# Mutating a nanobody against gentisate 1,2-dioxygenase

The starting design is a nanobody that sits against gentisate 1,2-dioxygenase from Actinomycetes, using all three of its binding loops (CDRs).

Target sequence: MDFRRSEPENLQREHGLDLKLLHPWPGLATPFRGAWCVLRPGDVTDRHQHREQELFIAMSGRAEVVVGGDTHVLEAGDLALMPGSVDHHIQNPHEEDFSYYAIWWDGIMAGEYLAEERPA

Starting nanobody: QVQLQESGGGLVQAGGSLRLSCAASGRTSIIFSMGWFRQAPGTEREFVAAIGWLSGVTYYADSVKGRFTISIDKAKNTVYLQMNSLKPEDTAVYYCAAEDATKRIYGYDYWGQGTQVTVSS

The predicted pose of the binder on its target:
């Protein structure tokens, strides 16, 4: 088992939120990428689209996900799957931090993972 | 740490073809994927095509599927965009971009200066 403790004071500010990337993780490769994410009260992520699909796993608090013109509230335990190539953003109009884990992937990531040589 | 230089843009009549090239230099060992984006005046930059550096796996925007082909010559550190059946709406500045394998967020880290493609009716 390889282990990583939570370090909430060591988050990086990107795209309108605080996050900690899954990678780099020495000795570990995956066909996906990910980040632990925190939206502070009043935070709004940059609006963007990308070809990757993305899974949001809500951990604590609540926030609003805006995708394809629709708005959904996410609360702890909820899952949201973001389609590739669709405008989306998340906003936290509430008084508490919203934390979630994001995982994203596409065919290029899978292909590059398989094309790299690794011990069996 | 990666420099990208596009070439091959120009003026072409509707229905014509054009091939763009993007030469990568510098620390090319860090390239994860390469892509093409375009931007017309008064619009946001849009994704066109991408290719994985090792695998050759490709993606295309719906607006160009069947007309454009992305390819790579790793020996020359060069990516190509073959554009066929060009339409006036393909008129834009085309940018080459590269994704850094050492960064693990989505998006492109290195960009070229762009090359103009103009499709006349």
């Amino acid at each position: 088992m390889d282990f990583r403790r939570s370090e909430p004071e060591n988050l990086q500010r990107e795209h309108g939120l605080d996050l900690k990337l899954l990678h780099p993780w020495p000795g570990l490769a995956t066909p996906f990428r990910g980040a632990w994410c925190v939206l502070r009260p009043g935070d709004v992520t940059d609006r963007h689209q990308h070809r990757e699909q993305e899974l949001f796993i809500a951990m604590s608090g609540r926030a609003e996900v805006v995708v394809g013109g629709d708005t959904h509230v996410l609360e702890a335990g909820d899952l949201a799957l973001m389609p590739g190539s669709v405008d989306h953003h998340i906003q936290n109009p509430h008084e508490e931090d919203f934390s979630y884990y994001a995982i994203w992937w596409d065919g290029i990531m899978a292909g590059e993972y398989l094309a790299e040589e690794r011990p069996a | 740490q990666v420099q990208l230089q596009e070439s091959g843009g120009g003026l072409v009549q509707a229905g014509g073809s054009l091939r763009l090239s993007c030469a990568a230099s510098g620390r090319t060992s860090i390239i994860f994927s390469m892509g093409w984006f375009r931007q017309a005046p008064g619009t946001e930059r849009e994704f066109v095509a991408a290719i994985g550096w090792l695998s050759g796996v490709t993606y295309y925007a719906d607006s160009v599927k069947g007309r454009f082909t992305i390819s790579i010559d790793k020996a020359k550190n060069t990516v190509y965009l073959q554009m066929n059946s060009l339409k006036p709406e393909d008129t834009a500045v085309y940018y080459c971009a590269a994704e850094d394998a050492t960064k693990r967020i989505y998006g492109y880290d290195y960009w070229g200066q762009g090359t103009q493609v103009t499709v006349s009716s």

All structures and outcomes here are computed predictions, not laboratory measurements. Residues are numbered sequentially along each chain, not by an antibody scheme.

CDR2 lies along a target helix, where binder Trp53, Leu54 and Ser55 make backbone hydrogen bonds to target Glu112, with Phe32 of CDR1 packed alongside. CDR3 reaches target Leu21, His48, His50 and Trp104, and its Glu99 forms salt bridges with target Arg33 and Arg51. In the binder's framework, Glu44 pairs with target Arg47.

Each candidate is made from the running best and compared with it.

## L54K and I105M

Q: Binder Leu54 packs against target Glu112, and binder Ile105 against target Leu21. What do L54K and I105M do together?

A: The candidate is superior by the score and becomes the running best. Lys54 keeps the backbone hydrogen bond and adds a salt bridge to target Glu116. Met105 touches target Leu21 and Trp104 and makes a backbone hydrogen bond to target Arg33. Charge pairing, fuller packing or both may be responsible.

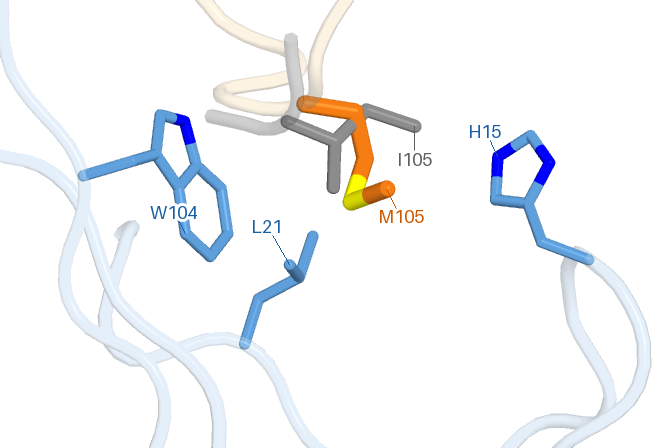
I105M beside target His15, Leu21 and Trp104, with the old side chain gray, the new one orange and target residues blue. Only one of the repeated predictions is pictured each time, with dashes for its possible hydrogen bonds; some don't hold up in repeat predictions, and the text doesn't count them.

## V57W

Q: Binder Val57 rests on target Ile108. How does the larger side chain of V57W fare?

A: By the score, it is far inferior. The nanobody can no longer be placed with confidence, perhaps because an indole needs more room than the target helix leaves.

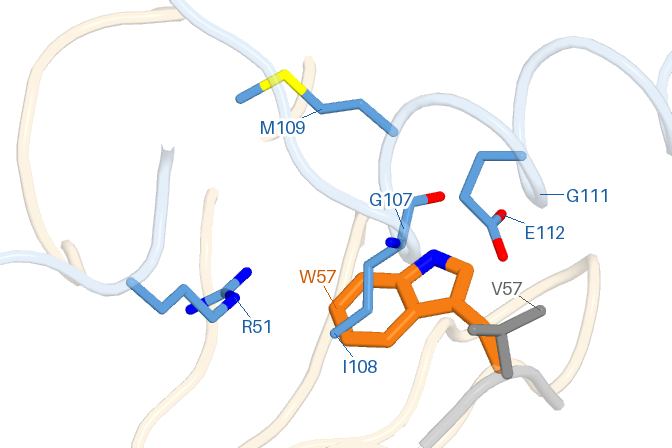
V57W, laid onto the earlier design's pose, near target Gly107, Ile108 and Gly111.

## I51R, S55G and Y108H

Q: Binder Ile51 grazes target Ile108, binder Ser55 fits against target Gly111 and Glu112, and binder Tyr108 hydrogen-bonds to target Arg51. What follows from I51R, S55G and Y108H?

A: The result is about level by the score, so the running best stays. Arg51 of the binder remains peripheral, Gly55 keeps only the backbone bond to target Glu112, and His108 has no steady partner. Binder Glu99 loses target Arg33, but new contacts may compensate, including a hydrogen bond from binder Tyr59 to the backbone of target Gly107.

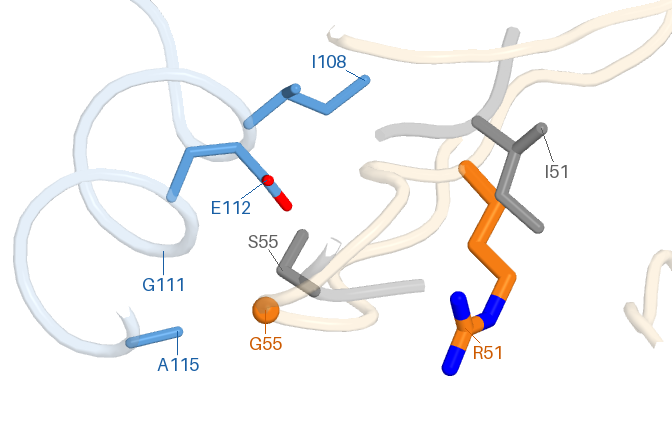
S55G and I51R with target Ile108, Gly111, Glu112 and Ala115.

## Y108R

Q: Y108R replaces the binder tyrosine that hydrogen-bonds to target Arg51. What does a positive charge do here?

A: It proves inferior by the score. Arg108 forms a salt bridge with target Glu52 but sits close to target Arg51, and binder Glu99 and Met105 lose their bonds to target Arg33. Repulsion and those losses probably outweigh the new pairing.

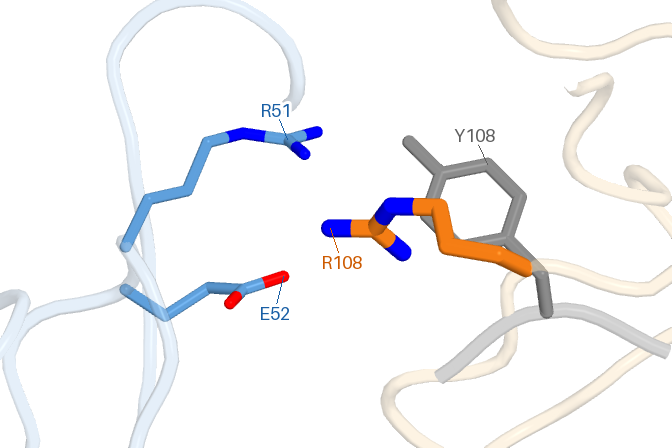
Y108R beside target Arg51 and Glu52.

## R104L, M105L and Y106R

Q: Binder Arg104 lies against target His23 and Arg33, binder Met105 against target Leu21 and Trp104, and binder Tyr106 against target His50 and Trp104. How do R104L, M105L and Y106R compare?

A: This combination is inferior by the score. Leu104 meets target Leu21 and Pro24, Leu105 keeps only target Leu21, and Arg106 moves to target Met109. Leaving the target's aromatic rings is a plausible cost, though no single mutation can be blamed.

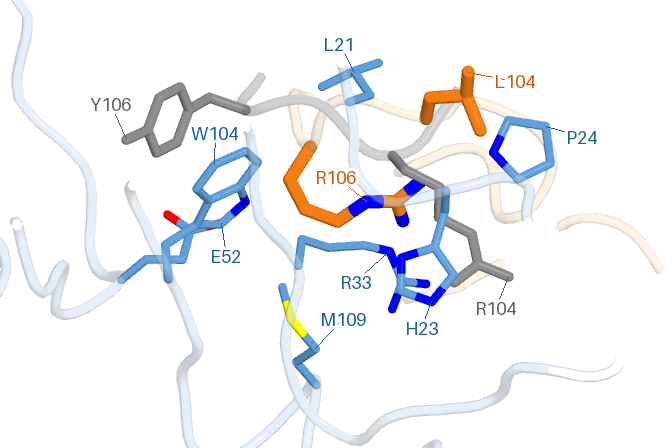
Y106R and R104L with target Leu21, Pro24, Trp104 and Met109.

## S33F, R104Y and Y108D

Q: Binder Ser33 lightly brushes target Arg51 and Ile108, binder Arg104 contacts target His23 and Arg33, and binder Tyr108 bonds to target Arg51. What comes of S33F, R104Y and Y108D?

A: The candidate is far inferior by the score. No reliable pose emerges, so contacts cannot show which mutation is responsible.

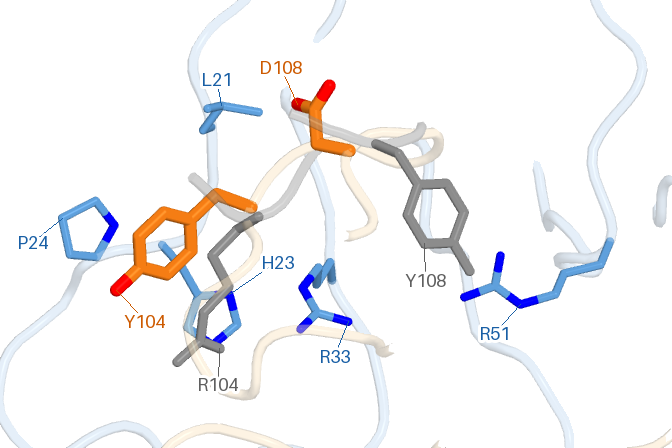
R104Y and Y108D with target His23, Pro24, Arg33 and Arg51.

## K54R

Q: Binder Lys54 pairs with target Glu116 and makes a backbone bond to target Glu112. Does K54R, which keeps the charge, matter?

A: By the score, little changes, and lysine stays. Arg54 retains the backbone bond without the salt bridge, suggesting that this bridge contributes only modestly.

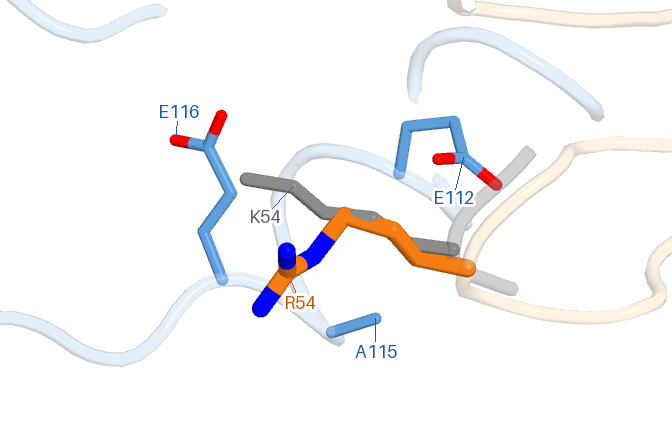
K54R near target Glu112, Ala115 and Glu116.

## F32W

Q: Binder Phe32 nestles among target Arg33, Met109 and Glu112. What does the bigger ring of F32W bring?

A: Tryptophan is inferior by the score. It touches the same residues, while binder Ser55 loses its packing against target Glu112 and binder Val57 gains target Gly107. The extra bulk may nudge CDR2 without finding a new partner of its own.

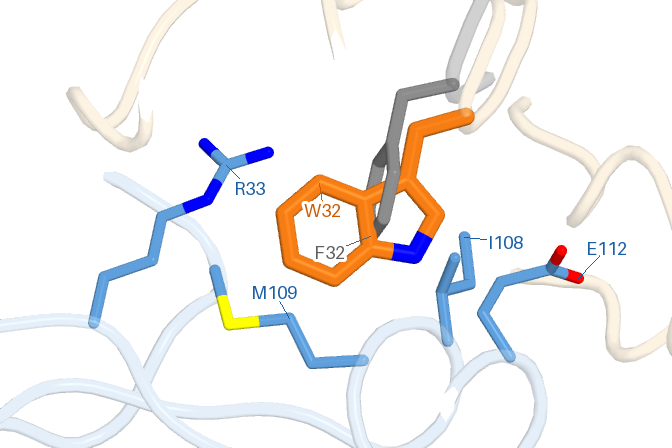
F32W among target Arg33, Ile108, Met109 and Glu112.

## G52V

Q: Binder Gly52 makes only glancing contact with target Ile108 and Glu112. What happens when G52V adds a side chain?

A: The design becomes far inferior by the score, and its placement is uncertain. A branched side chain probably crowds the target helix or distorts CDR2. A residue with little contact can still matter through its small size.

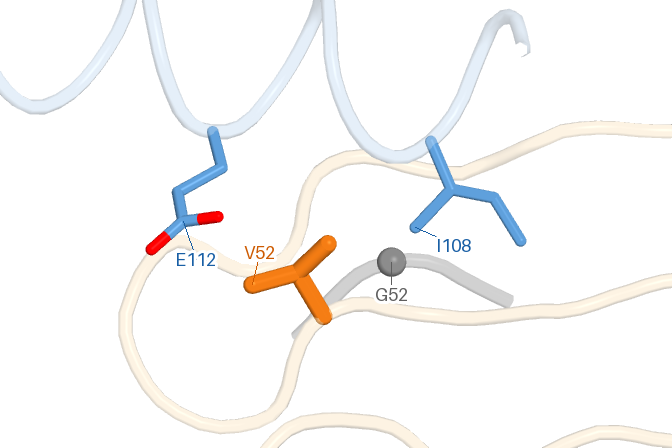
G52V next to target Ile108 and Glu112.

## I30S, F32Q and M105I

Q: Binder Ile30 has no lasting target contact, binder Phe32 meets target Arg33, Met109 and Glu112, and binder Met105 spans target Leu21 and Trp104. Where do I30S, F32Q and M105I lead?

A: They give a design that is inferior by the score. Gln32 hydrogen-bonds to target Arg33 but leaves target Met109, while Ile105 reaches only target Leu21. Binder Glu99 also loses its bridge to target Arg33. Reduced nonpolar packing at positions 32 and 105 may contribute, despite gains elsewhere.

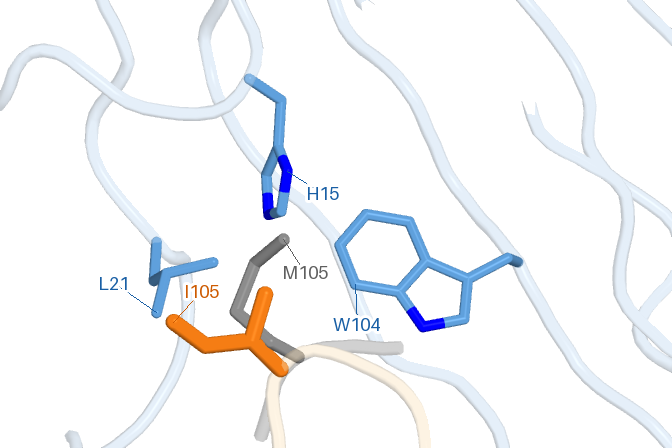
M105I with target His15, Leu21 and Trp104.

## M34V, Y59N and A101K

Q: Binder Met34 and Ala101 lack steady target contacts, while binder Tyr59 leans on target Arg51. What is the effect of M34V, Y59N and A101K?

A: Superior by the score, this candidate becomes the running best. Asn59 hydrogen-bonds to target Asp106 and packs against target Ile108, and binder Phe47 now meets target Arg51. Val34 still has no partner, and Lys101 only skims target Arg33. The asparagine's contacts offer an explanation, but its effect is not isolated.

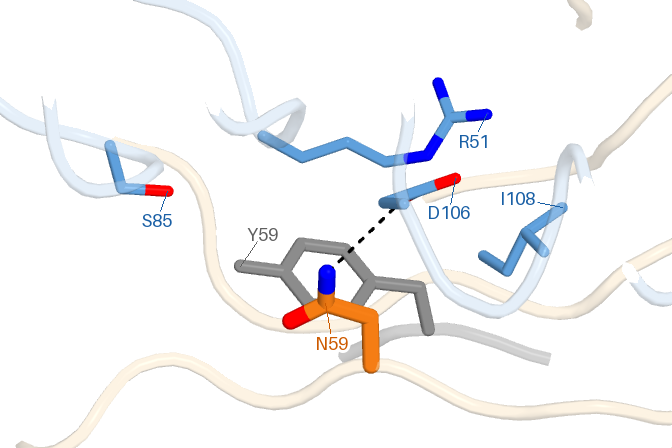
Y59N with target Arg51, Ser85, Asp106 and Ile108.

## F32L, V57G and K101R

Q: Binder Phe32 covers target Met109 and Glu112, binder Val57 covers target Gly107 and Ile108, and binder Lys101 just reaches target Arg33. How do F32L, V57G and K101R perform?

A: Together they are inferior by the score. Leu32 loses target Met109, and Gly57 hardly reaches the helix. Arg101 forms salt bridges with target Glu112 and Glu116 as binder Lys54 loses its own. The new charge pairs apparently cannot make up for what is lost.

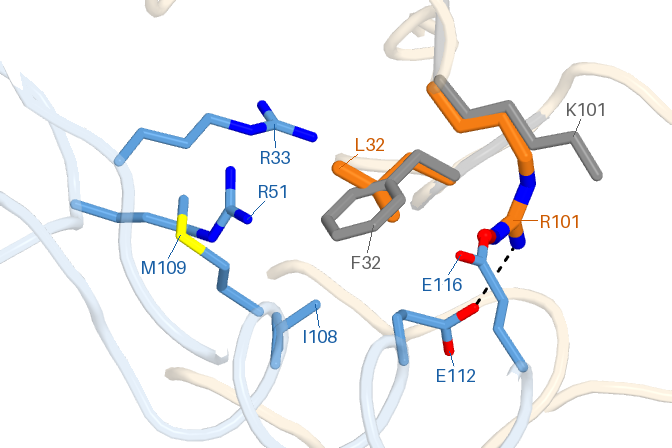
F32L and K101R with target Arg33, Met109, Glu112 and Glu116.

## K54P, R104K and Y108L

Q: Binder Lys54 engages target Glu112, Ala115 and Glu116, binder Arg104 lies on target Leu21, His23 and Pro24, and binder Tyr108 bonds to target Arg51. What about K54P, R104K and Y108L?

A: The outcome is far inferior by the score. Pro54 touches target Glu112, but both it and binder Trp53 lack the earlier backbone bonds. Lys104 makes only faint contact, and Leu108 none that lasts. Proline has no backbone NH to donate, which likely explains part of the decline.

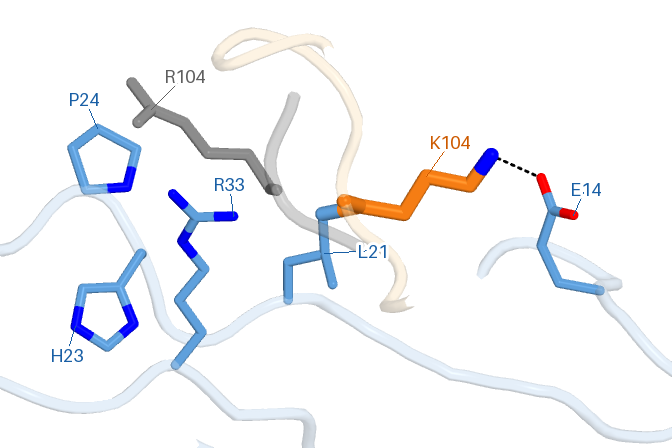
R104K near target Leu21, His23, Pro24 and Arg33.

## S55Q and Y106V

Q: Binder Ser55 bonds to target Glu112 through both backbone and hydroxyl, and binder Tyr106 sits among target His48, His50 and Trp104. What do S55Q and Y106V change?

A: By the score, the pair is far inferior. Gln55 extends to target Ala115 but lacks the side-chain hydrogen bond. Val106 has no steady contact, and binder Met105 loses target Trp104. Since an earlier candidate loses the serine and stays level, the vacated aromatic site seems the likelier cause.

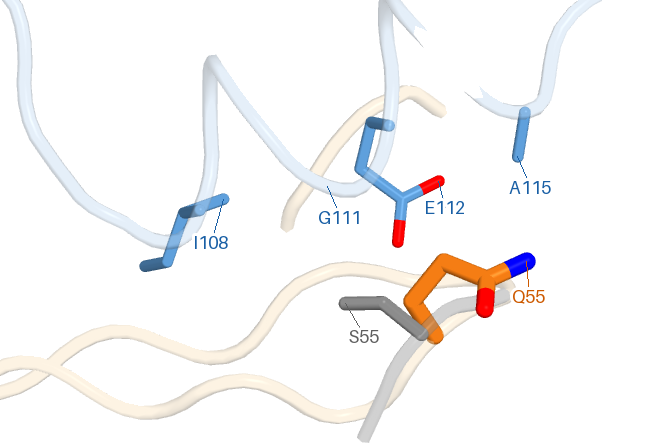
S55Q with target Ile108, Gly111, Glu112 and Ala115.

## K101I and Y108L

Q: Binder Lys101 grazes target Arg33, and binder Tyr108 hydrogen-bonds to target Arg51. How do the nonpolar replacements K101I and Y108L fare?

A: They are inferior by the score. Neither new residue holds a target contact, and binder Asn59 loses target Asp106 and Ile108. These losses presumably outweigh a new hydrogen bond from binder Tyr106 to target Glu54.

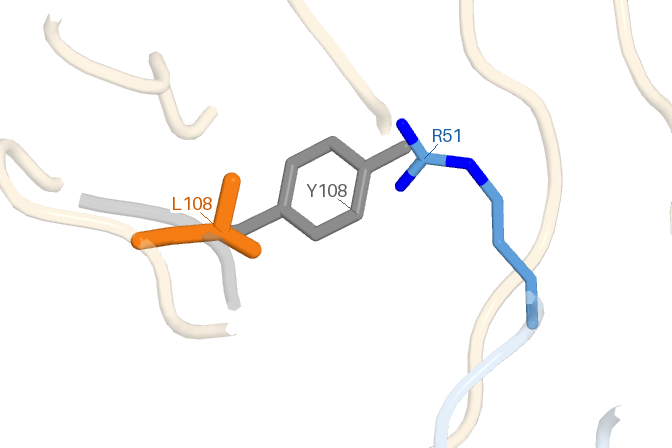
Y108L beside target Arg51.

## S55K, N59F and Y108F

Q: The side chains of binder Ser55, Asn59 and Tyr108 hydrogen-bond to target Glu112, Asp106 and Arg51, respectively. What results from S55K, N59F and Y108F?

A: The candidate comes out inferior by the score. Lys55 lies along the target helix, Phe59 touches target Ile108, and Phe108 has no stable partner. Those side-chain hydrogen bonds disappear, as does the backbone bond of binder Trp53. Added packing seems a poor substitute.

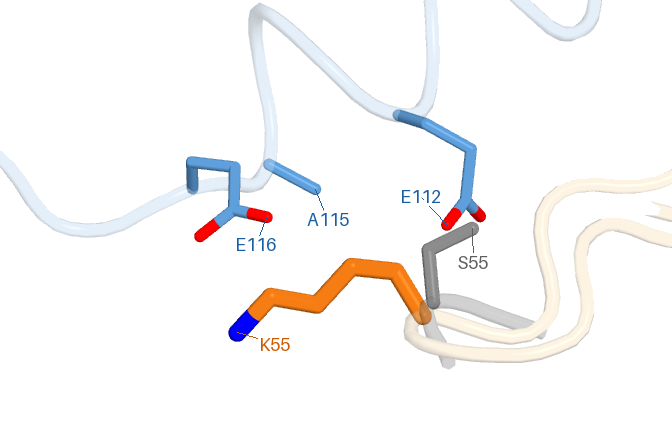
S55K, with the old binder laid onto the new pose, near target Glu112, Ala115 and Glu116.

## R104W

Q: Binder Arg104 rests on target Leu21, His23 and Pro24, near the like-charged target Arg33. What does R104W do?

A: It is superior by the score and joins the running best. Binder Trp104 packs against target His23, Pro24 and Arg33, and binder Met105 gains target Leu19. A broad, neutral ring probably covers this surface while relieving the repulsion between arginines.

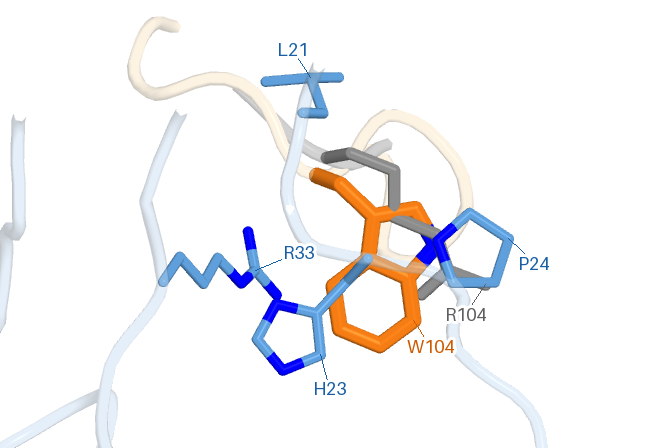
R104W with target Leu21, His23, Pro24 and Arg33.

## What this target wants from a binder

The overall best design carries M34V, L54K, Y59N, A101K, R104W and I105M. It is far superior to the start by the score, and its interface is predicted with confidence.

Final nanobody: QVQLQESGGGLVQAGGSLRLSCAASGRTSIIFSVGWFRQAPGTEREFVAAIGWKSGVTNYADSVKGRFTISIDKAKNTVYLQMNSLKPEDTAVYYCAAEDKTKWMYGYDYWGQGTQVTVSS

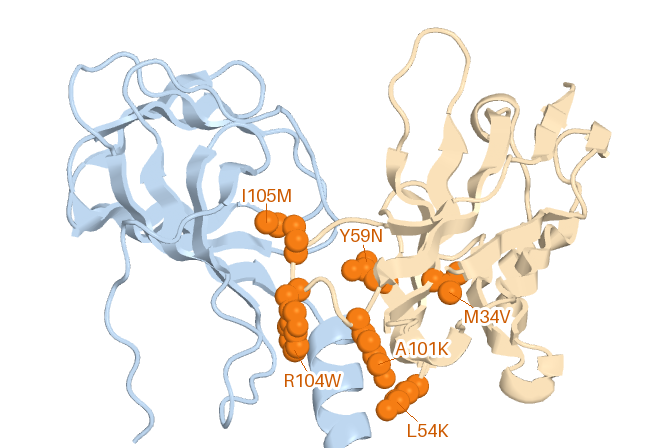
The whole final complex, with the target pale blue, the binder pale orange and side chains that differ from the start as orange spheres.

Along the target helix, the predictions favor a binder backbone at positions 53 to 55 that hydrogen-bonds to target Glu112. Around it, they favor closely sized binder residues: phenylalanine at 32, glycine at 52 and valine at 57. Lysine and arginine serve about equally at 54. Asparagine suits 59, though its benefit appears only alongside other mutations.

In CDR3, the predictions favor tryptophan at 104, a flexible nonpolar methionine at 105, and tyrosine at 106 against target His48, His50 and Trp104. Binder Glu99 and Tyr108 give target Arg51 polar partners, although one candidate with histidine at 108 holds level.

The predictions argue against extra bulk at binder positions 32, 52 and 57 and against arginine at 108. Less directly, because the evidence comes from combined mutations, they also disfavor proline at 54 and the loss of the aromatic ring at 32 or 106.